Redesigning an antibody Fv against a DUF1653 domain

An arginine on a β-strand, flanked by aromatic side chains, is the landmark of this site on a DUF1653 domain-containing protein from unclassified Candidatus Saccharibacteria. Every structure and outcome here comes from computational prediction, with no assay behind it.

The target sequence: MEDPTPLTIEPGVYRHTKSGKRYEVLGVALHTEMNEQLVIYRPLYESQYEIFARPYAMFVESVMLGGQTVARFTRE

The starting Fv: VH: QVQLKESGPGLVAPSQSLSITCTVSGFSLTDQYMHWVRQPPGKGLEWLGIISTGGGTYYDSALMSRLSISKDNSKSQVFLKMNSLQSTDTAMYYCASTGITSLDPGYYWGQGTLVTVSA VL: DVLMTQTPLSLPVSLGDQASISCRSSQILEDHLGDIYLEWYLQKPGQSPKLLIYKGSIRASGVPDRFSGSGSGTDFTLKISGVEAEDLGVYYCFQRRHSPYTFGGGTQLEIK

Predicted structure:
Amino acid sequence: MEDPTPLTIEPGVYRHTKSGKRYEVLGVALHTEMNEQLVIYRPLYESQYEIFARPYAMFVESVMLGGQTVARFTRE
Amino acid sequence: QVQLKESGPGLVAPSQSLSITCTVSGFSLTDQYMHWVRQPPGKGLEWLGIISTGGGTYYDSALMSRLSISKDNSKSQVFLKMNSLQSTDTAMYYCASTGITSLDPGYYWGQGTLVTVSA
Amino acid sequence: DVLMTQTPLSLPVSLGDQASISCRSSQILEDHLGDIYLEWYLQKPGQSPKLLIYKGSIRASGVPDRFSGSGSGTDFTLKISGVEAEDLGVYYCFQRRHSPYTFGGGTQLEIK
């Protein structure tokens, strides 16, 4: 299986719309076992884990909140 | 219009291999995760494995030594291969899709194809 | 593997009754963002399964309001208010938080 076309994301601080929690987005990694691109981000709150990874589409997606379509994560 | 259709061998002898093709239309295999699920007659659903948009796979832990899932994005086909069949592998076999994002849940199922393993 | 325990196994009802189906998982099905990786399916006789609820509580397109999903952690419920004949069949919960993904054993909803 060929590697996917590289995706990009603007680095910086993002806010998770539903919870209000904040994260520092570092960039996009390739998950070599799943051949899937993941947004890599660091919580800006006390957390058991220093770094999280999330499938790119699930990071950049829109969600329904209070009857409105909004970004799941909003760059600050 | 989304459609998923499984095509399999029907009847297979014990110890032989199973190959099933899922042909999809109405979406790109680069946009959906694809699952294989089976259902023995009169029993519940059993998840077999998944292939990601990028071609990575996860399998049921008990079956992983016998399973292989692959796909051809350009042909809109997903393939299931299972080795060393036994009568307990008799089941209806389904392919199914899942959407990646929250606003597109995208769960579609094929009609299934029955595979009977008979001595 | 995550064990998914559904109760009851069989649920006889009269049309118009409320039905409640439980699904309990051996591991937490939420992530750090609060997303719940729990789905409910209905399989009518002779048909493929169809999605009813995803993310624990969101109704799929075209699913009537009488279906509602709730729960968190390891304890989830599907409720059907005012059961209709078209609701009869086998209900499955499905988790996709932890690989390998697993179905519950099924709950048969049937007429008394």

Binder residues carry H: or L: for the heavy or light chain and are numbered sequentially, without an antibody scheme. Unprefixed residues are the target's. The landmark, Arg54, meets CDR-L1. CDR-H2 lies along the loop around Met34, and CDR-H3 covers the stretch from Ala57 to Val63. Each round modifies the current lead, initially the starting Fv.

Round 1 combines H:p.Leu103Gln in CDR-H3 with L:p.Asp35Glu in CDR-L1, and the variant ranks below the lead for predicted binding. H:Leu103 rests against Ser62 and Val63, whereas glutamine only grazes Glu61 and Ser62. L:Asp35 pairs with both Arg54 and Arg72, but the longer glutamate keeps only Arg72. Nearby, H:Ser102 trades its hydrogen bond to Arg72 for one to the Ser62 backbone. Either the lost packing or the lost salt bridge could be responsible.

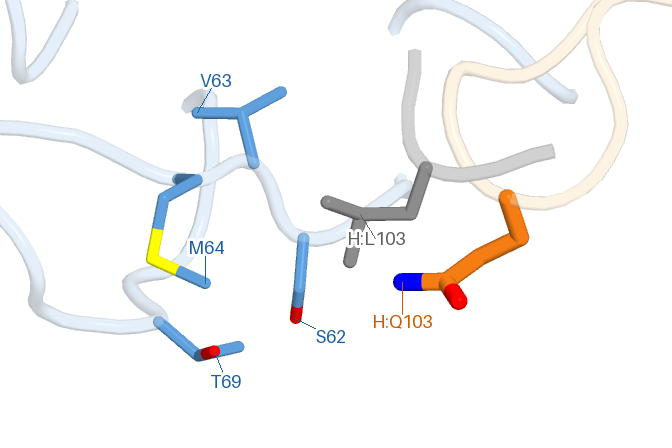
H:p.Leu103Gln beside Ser62, Val63, Met64 and Thr69, with the old side chain gray, the new one orange and target residues blue. Here and below, any dashes link polar atoms that lie close in one sampled model; some don't hold up in repeat predictions, and the text doesn't count them.

Round 2 makes H:p.Gly54Ser in CDR-H2, which computationally binds less favorably than the lead. The glycine backbone hydrogen-bonds to Asn35, while serine merely leans on that residue. Framework H:Lys71 also loses touch with Met1, and H:Thr101 with Glu61. Glycine permits backbone angles and close approaches that other residues resist, so even a small side chain may unsettle this turn.

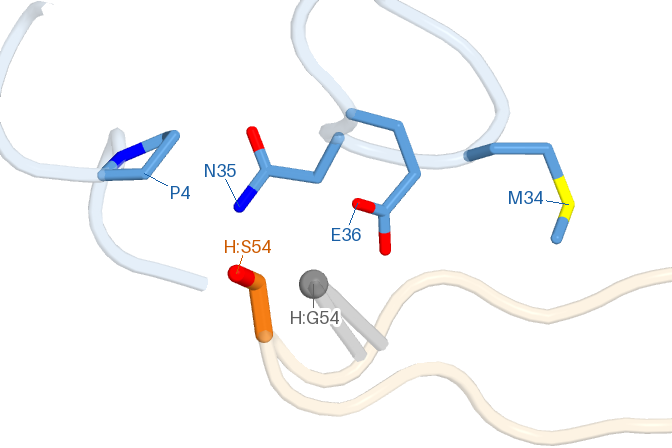
H:p.Gly54Ser with Pro4, Met34, Asn35 and Glu36.

In round 3, with H:p.Gly54Tyr, the modelled hold on the target loosens greatly. No reliable pose emerges, so the tyrosine's contacts are unknown. Taken with serine, this suggests that the backbone bond to Asn35 leaves little room for a side chain, especially a large ring.

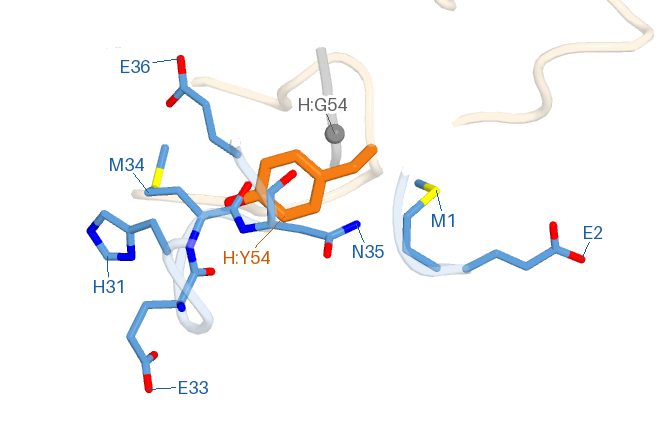
H:p.Gly54Tyr laid onto the earlier pose, with Met1, Glu2, His31 and Glu33 through Glu36.

For round 4, consider L:p.Asp35Arg. Predicted affinity is sharply lowered, and the complex cannot be placed with confidence. The reversal puts a positive charge where aspartate bridges Arg54 and Arg72, so repulsion is the natural inference.

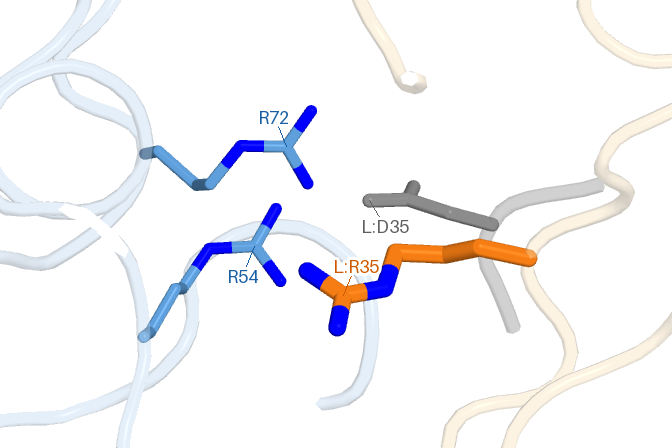
L:p.Asp35Arg laid onto the earlier pose, with Arg54 and Arg72.

Round 5 brings L:p.Leu33Pro to CDR-L1, and the variant ranks far below the lead for predicted binding. Leucine nestles among His16, Tyr23, Arg54 and Phe73, while the proline variant has no dependable pose. Proline lacks the reach to fill that largely aromatic recess and may also bend the loop.

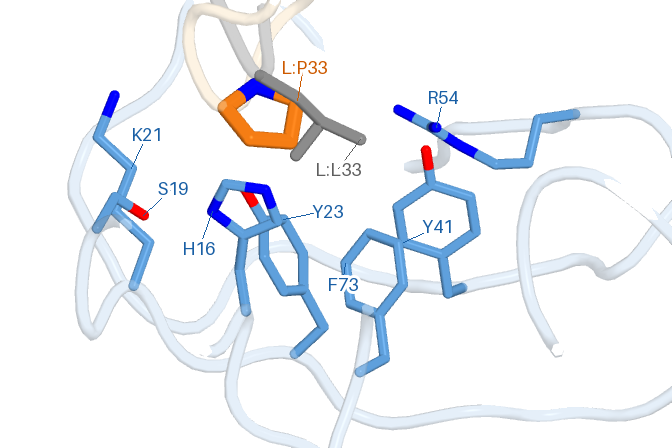
L:p.Leu33Pro with His16, Ser19, Lys21, Tyr23, Tyr41, Arg54 and Phe73.

Round 6 makes H:p.Tyr58Arg in CDR-H2, which computationally binds more favorably and becomes the current lead. Tyrosine lies against Met34. Arginine keeps that contact and adds a salt bridge to Glu33, although H:Lys71 parts from Met1. The charge pair may help, but so might removing the ring, and this comparison cannot separate the two.

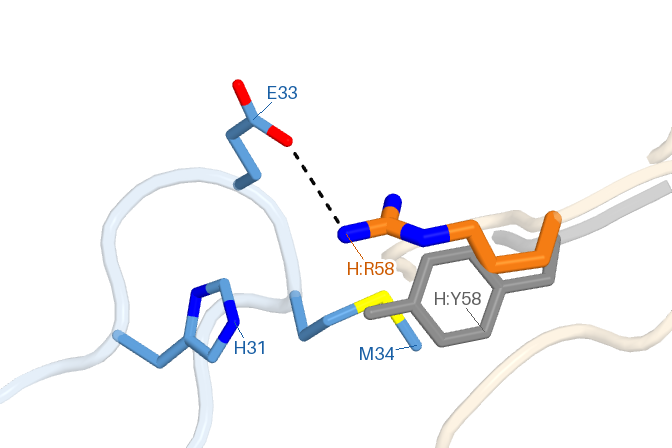
H:p.Tyr58Arg with His31, Glu33 and Met34.

In round 7, with L:p.Ser99Thr in CDR-L3, the modelled hold is essentially unchanged, and the lead stays. Neither residue makes a lasting contact with the target, so the added methyl has no evident partner.

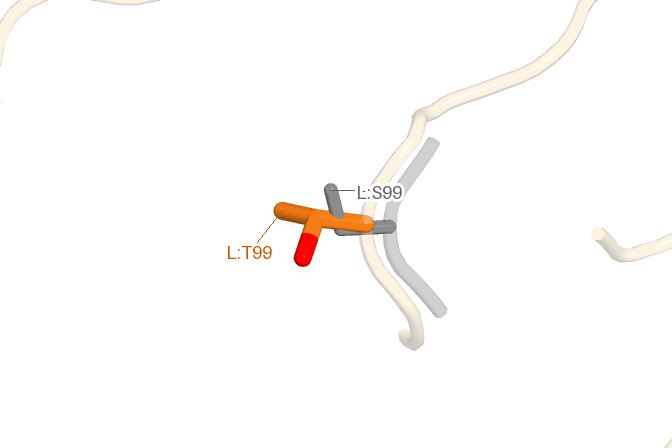
L:p.Ser99Thr, with no target residue near enough to draw.

For round 8, consider H:p.Ser52Pro in CDR-H2 together with L:p.His32Trp in CDR-L1. Predicted affinity falls steeply, with no trustworthy pose. In the lead, H:Ser52 hydrogen-bonds to the Met34 backbone and touches Glu36, while L:His32 sits among Tyr23, Tyr41 and Phe52 and hydrogen-bonds to Tyr41. Proline removes the hydroxyl and tryptophan may crowd the aromatic cluster, so either could account for the loss.

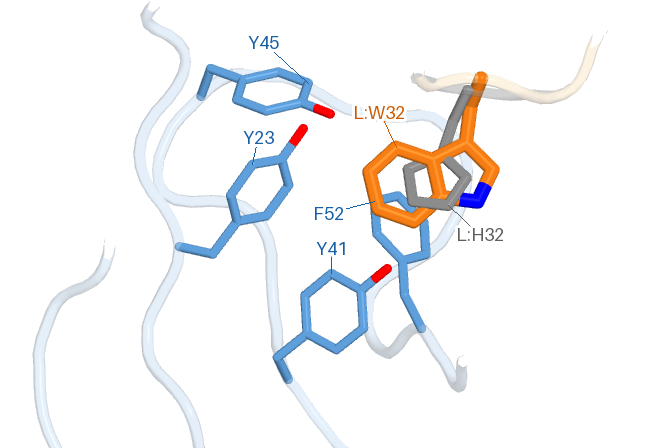
L:p.His32Trp with Tyr23, Tyr41, Tyr45 and Phe52.

Round 9 introduces L:p.Asp31Ile in CDR-L1, and the variant ranks far below the lead for predicted binding. Aspartate forms a salt bridge with Arg54, which isoleucine cannot supply, and the variant's placement is uncertain. Arg54 seems to favor a carboxylate here as well as at L:Asp35.

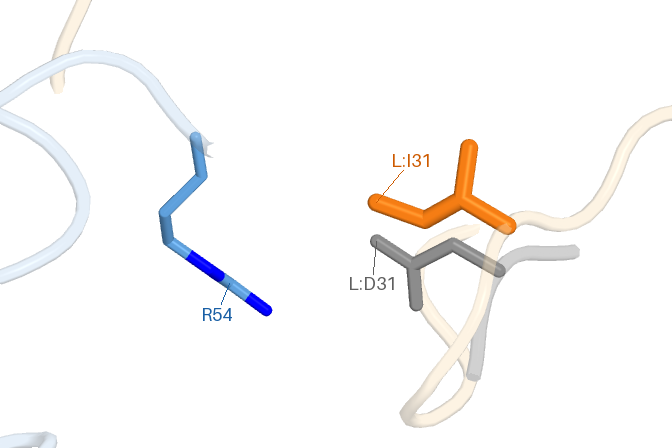
L:p.Asp31Ile with Arg54.

Round 10 pairs H:p.Gly56Glu with H:p.Arg58Asn, both in CDR-H2. Computationally, this binder fares much worse than the lead and yields no credible pose. H:Gly56 makes a backbone-to-backbone hydrogen bond with Met34, and H:Arg58 engages Glu33 and Met34. Glutamate could disturb that close approach and brings negative charge near Glu33 just as the arginine's positive charge disappears, though the two effects are not separated.

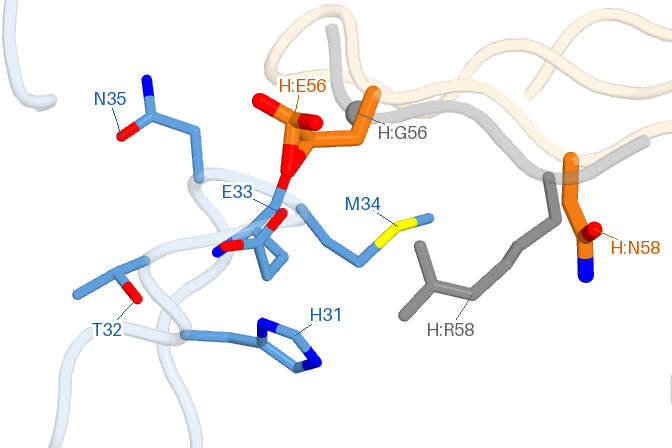
H:p.Gly56Glu and H:p.Arg58Asn with His31 through Asn35.

In round 11, with H:p.Tyr33Thr in CDR-H1, the modelled hold loosens. Tyrosine both lies against Glu36 and hydrogen-bonds to it, whereas threonine makes no sustained target contact. H:Ile100 also loses its packing against Met58. Threonine retains a hydroxyl but is probably too short to deliver it.

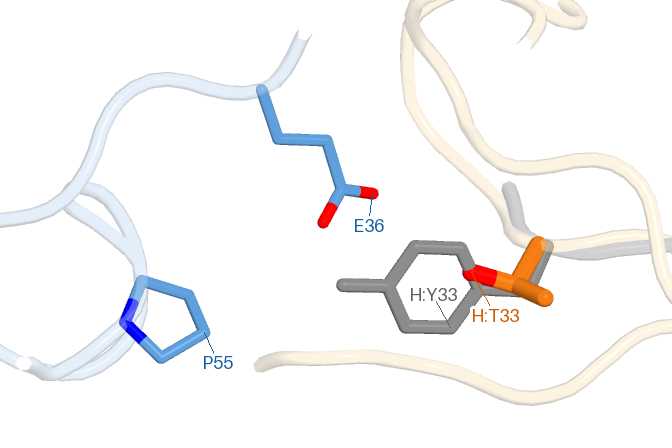
H:p.Tyr33Thr with Glu36 and Pro55.

For round 12, consider H:p.Ser52Thr with H:p.Gly56Glu. Predicted affinity is greatly lowered, and again no pose is reliable. Both original residues hydrogen-bond to the Met34 backbone, where an extra methyl or a whole glutamate side chain might interfere. The glutamate is shared with round 10, which makes it a suspect, but it has not been tested alone.

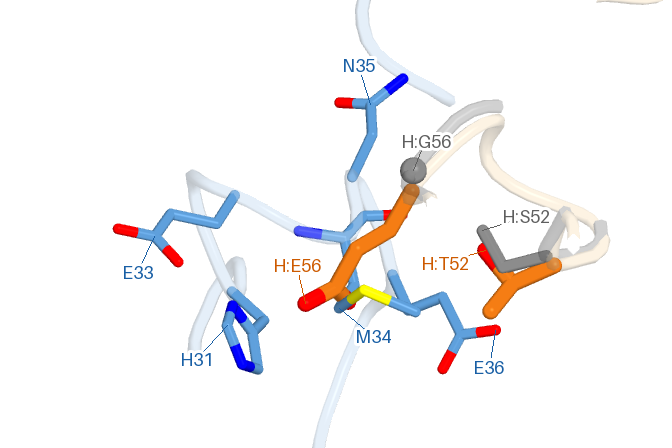
H:p.Gly56Glu and H:p.Ser52Thr laid onto the earlier pose, with His31 and Glu33 through Glu36.

Round 13 combines H:p.Thr57Ala in CDR-H2 with H:p.Gly99Pro in CDR-H3. The variant ranks higher for predicted binding, and both replacements enter the lead. Position 57 only brushes Met34 before and after, position 99 has no persistent contact either way, and H:Ile100 loosens from Met58. The contacts do not explain the gain. Proline might steady CDR-H3, but neither replacement can be credited individually.

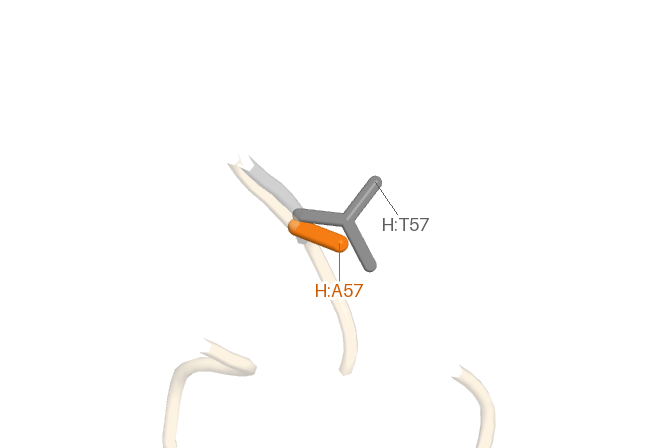
H:p.Thr57Ala, with no target residue near enough to draw.

Round 14 joins H:p.Ile100Leu in CDR-H3 to L:p.Ser99Thr. Computationally, this binder compares favorably with the lead, and both are carried forward. Isoleucine now only skims Ala57 and Met58, whereas leucine, branching farther from the backbone, settles against Ala57 on the target's helix. L:Thr99 still makes no steady contact. Since it was neutral alone in round 7, leucine is the likelier contributor, although that test used an earlier lead.

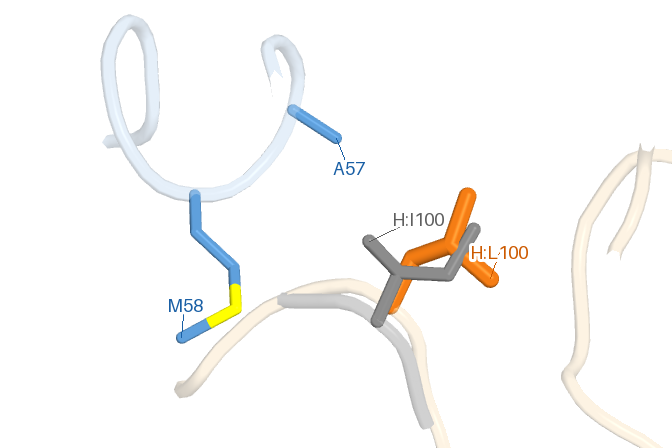
H:p.Ile100Leu with Ala57 and Met58.

In round 15, with H:p.Arg58Thr, the modelled hold is about the same, and arginine stays. Threonine gives up the salt bridge to Glu33 but still packs against Met34. The bridge thus looks dispensable in this lead, which cautions against attributing round 6 to charge alone.

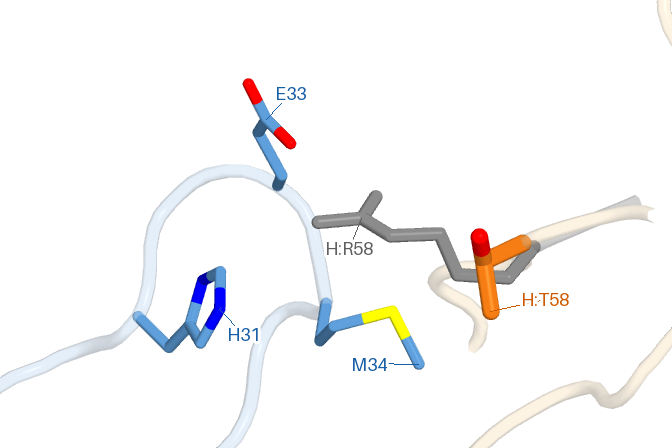
H:p.Arg58Thr with His31, Glu33 and Met34.

For round 16, consider H:p.Leu103Trp with L:p.Asp35Gln. Predicted affinity is markedly lowered. Tryptophan, like glutamine in round 1, loses leucine's fit against Ser62 and Val63 and makes only glancing contact with Glu61 and Ser62. The neutral L:Gln35 offers a hydrogen bond to Arg54 in place of salt bridges to both arginines. A new contact between L:Tyr37 and Met58 evidently does not compensate, and the cost cannot be divided between the replacements.

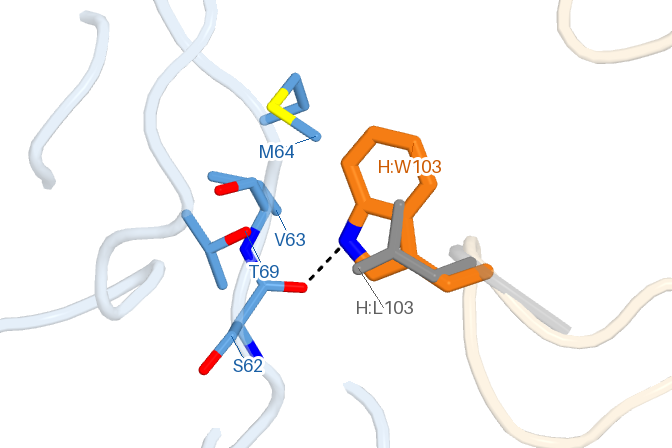
H:p.Leu103Trp with Ser62, Val63, Met64 and Thr69.

Round 17 makes H:p.Ser102Arg in CDR-H3, and the variant ranks below the lead for predicted binding. Serine hydrogen-bonds to Glu61 through both backbone and side chain, and also to Arg72. Arginine loses all of this and just brushes Met58. Glu61 might look like a partner for it, but the site seems to suit a short hydroxyl better than a long cation near Arg72.

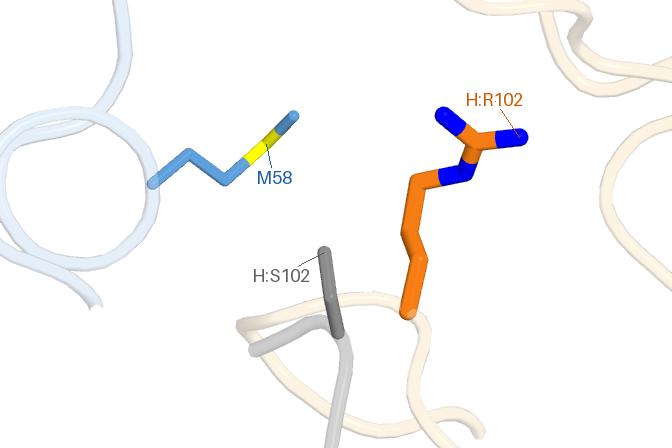
H:p.Ser102Arg with Met58, the earlier binder laid onto the new pose.

Round 18 pairs H:p.Arg58Lys with L:p.Lys55Glu in CDR-L2. Computationally, this binder is comparable to the lead, which is retained. Lysine preserves both the Glu33 salt bridge and the Met34 packing. Replacing L:Lys55 removes a positive charge near Arg72, but glutamate finds no stable partner. Relieving that apparent repulsion brings no visible benefit in this combination.

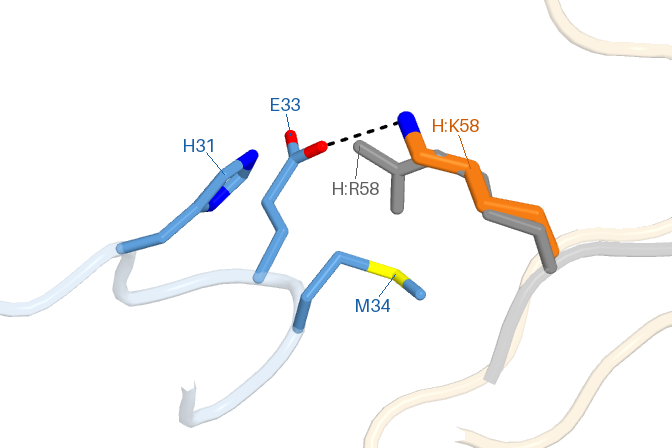
H:p.Arg58Lys with His31, Glu33 and Met34.

The best design overall is the lead from round 14, carrying H:p.Thr57Ala, H:p.Tyr58Arg, H:p.Gly99Pro, H:p.Ile100Leu and L:p.Ser99Thr. Its interface is confidently modelled, and its predicted binding is far better than that of the starting Fv.

Its sequences: VH: QVQLKESGPGLVAPSQSLSITCTVSGFSLTDQYMHWVRQPPGKGLEWLGIISTGGGARYDSALMSRLSISKDNSKSQVFLKMNSLQSTDTAMYYCASTPLTSLDPGYYWGQGTLVTVSA VL: DVLMTQTPLSLPVSLGDQASISCRSSQILEDHLGDIYLEWYLQKPGQSPKLLIYKGSIRASGVPDRFSGSGSGTDFTLKISGVEAEDLGVYYCFQRRHTPYTFGGGTQLEIK

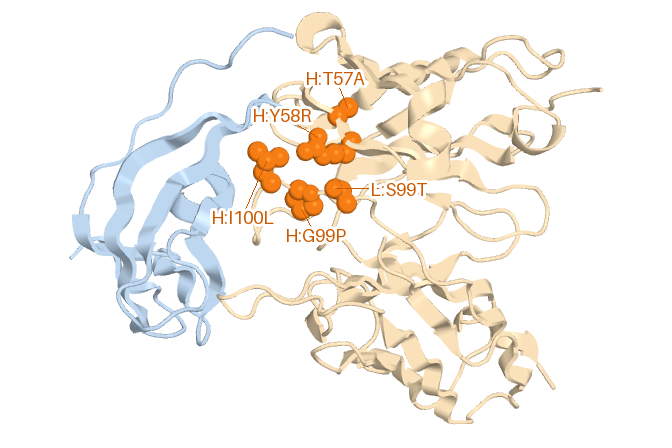
The whole final complex, with the target pale blue, the binder pale orange and side chains that differ from the start as orange spheres.

Around Arg54 and Arg72, the predictions favor the carboxylates of L:Asp31 and L:Asp35, with L:Leu33 filling the adjacent aromatic recess. L:His32 fits against Tyr23, Tyr41 and Phe52, though it was only changed as part of a pair. Avoid a positive charge at L:Asp35, a hydrophobe at L:Asp31 and proline at L:Leu33.

Along the Met34 loop, they favor small residues that allow hydrogen bonds involving the backbone: H:Gly54 most clearly, and H:Ser52 and H:Gly56 on the evidence of paired replacements. Glu36 is best served by the long reach of H:Tyr33. Heavy-chain position 58 is more forgiving, with arginine, threonine and lysine all maintaining contact with Met34.

In CDR-H3, they favor the short hydroxyl of H:Ser102 between Glu61 and Arg72, and medium-sized hydrophobes on either side, H:Leu100 against Ala57 and H:Leu103 against Ser62 and Val63. H:Pro99 and H:Ala57 are worth keeping together, though their benefit is unexplained. The predicted gains come from adjustments at the margins of this network, while added bulk or altered charge at its close-fitting positions is best avoided.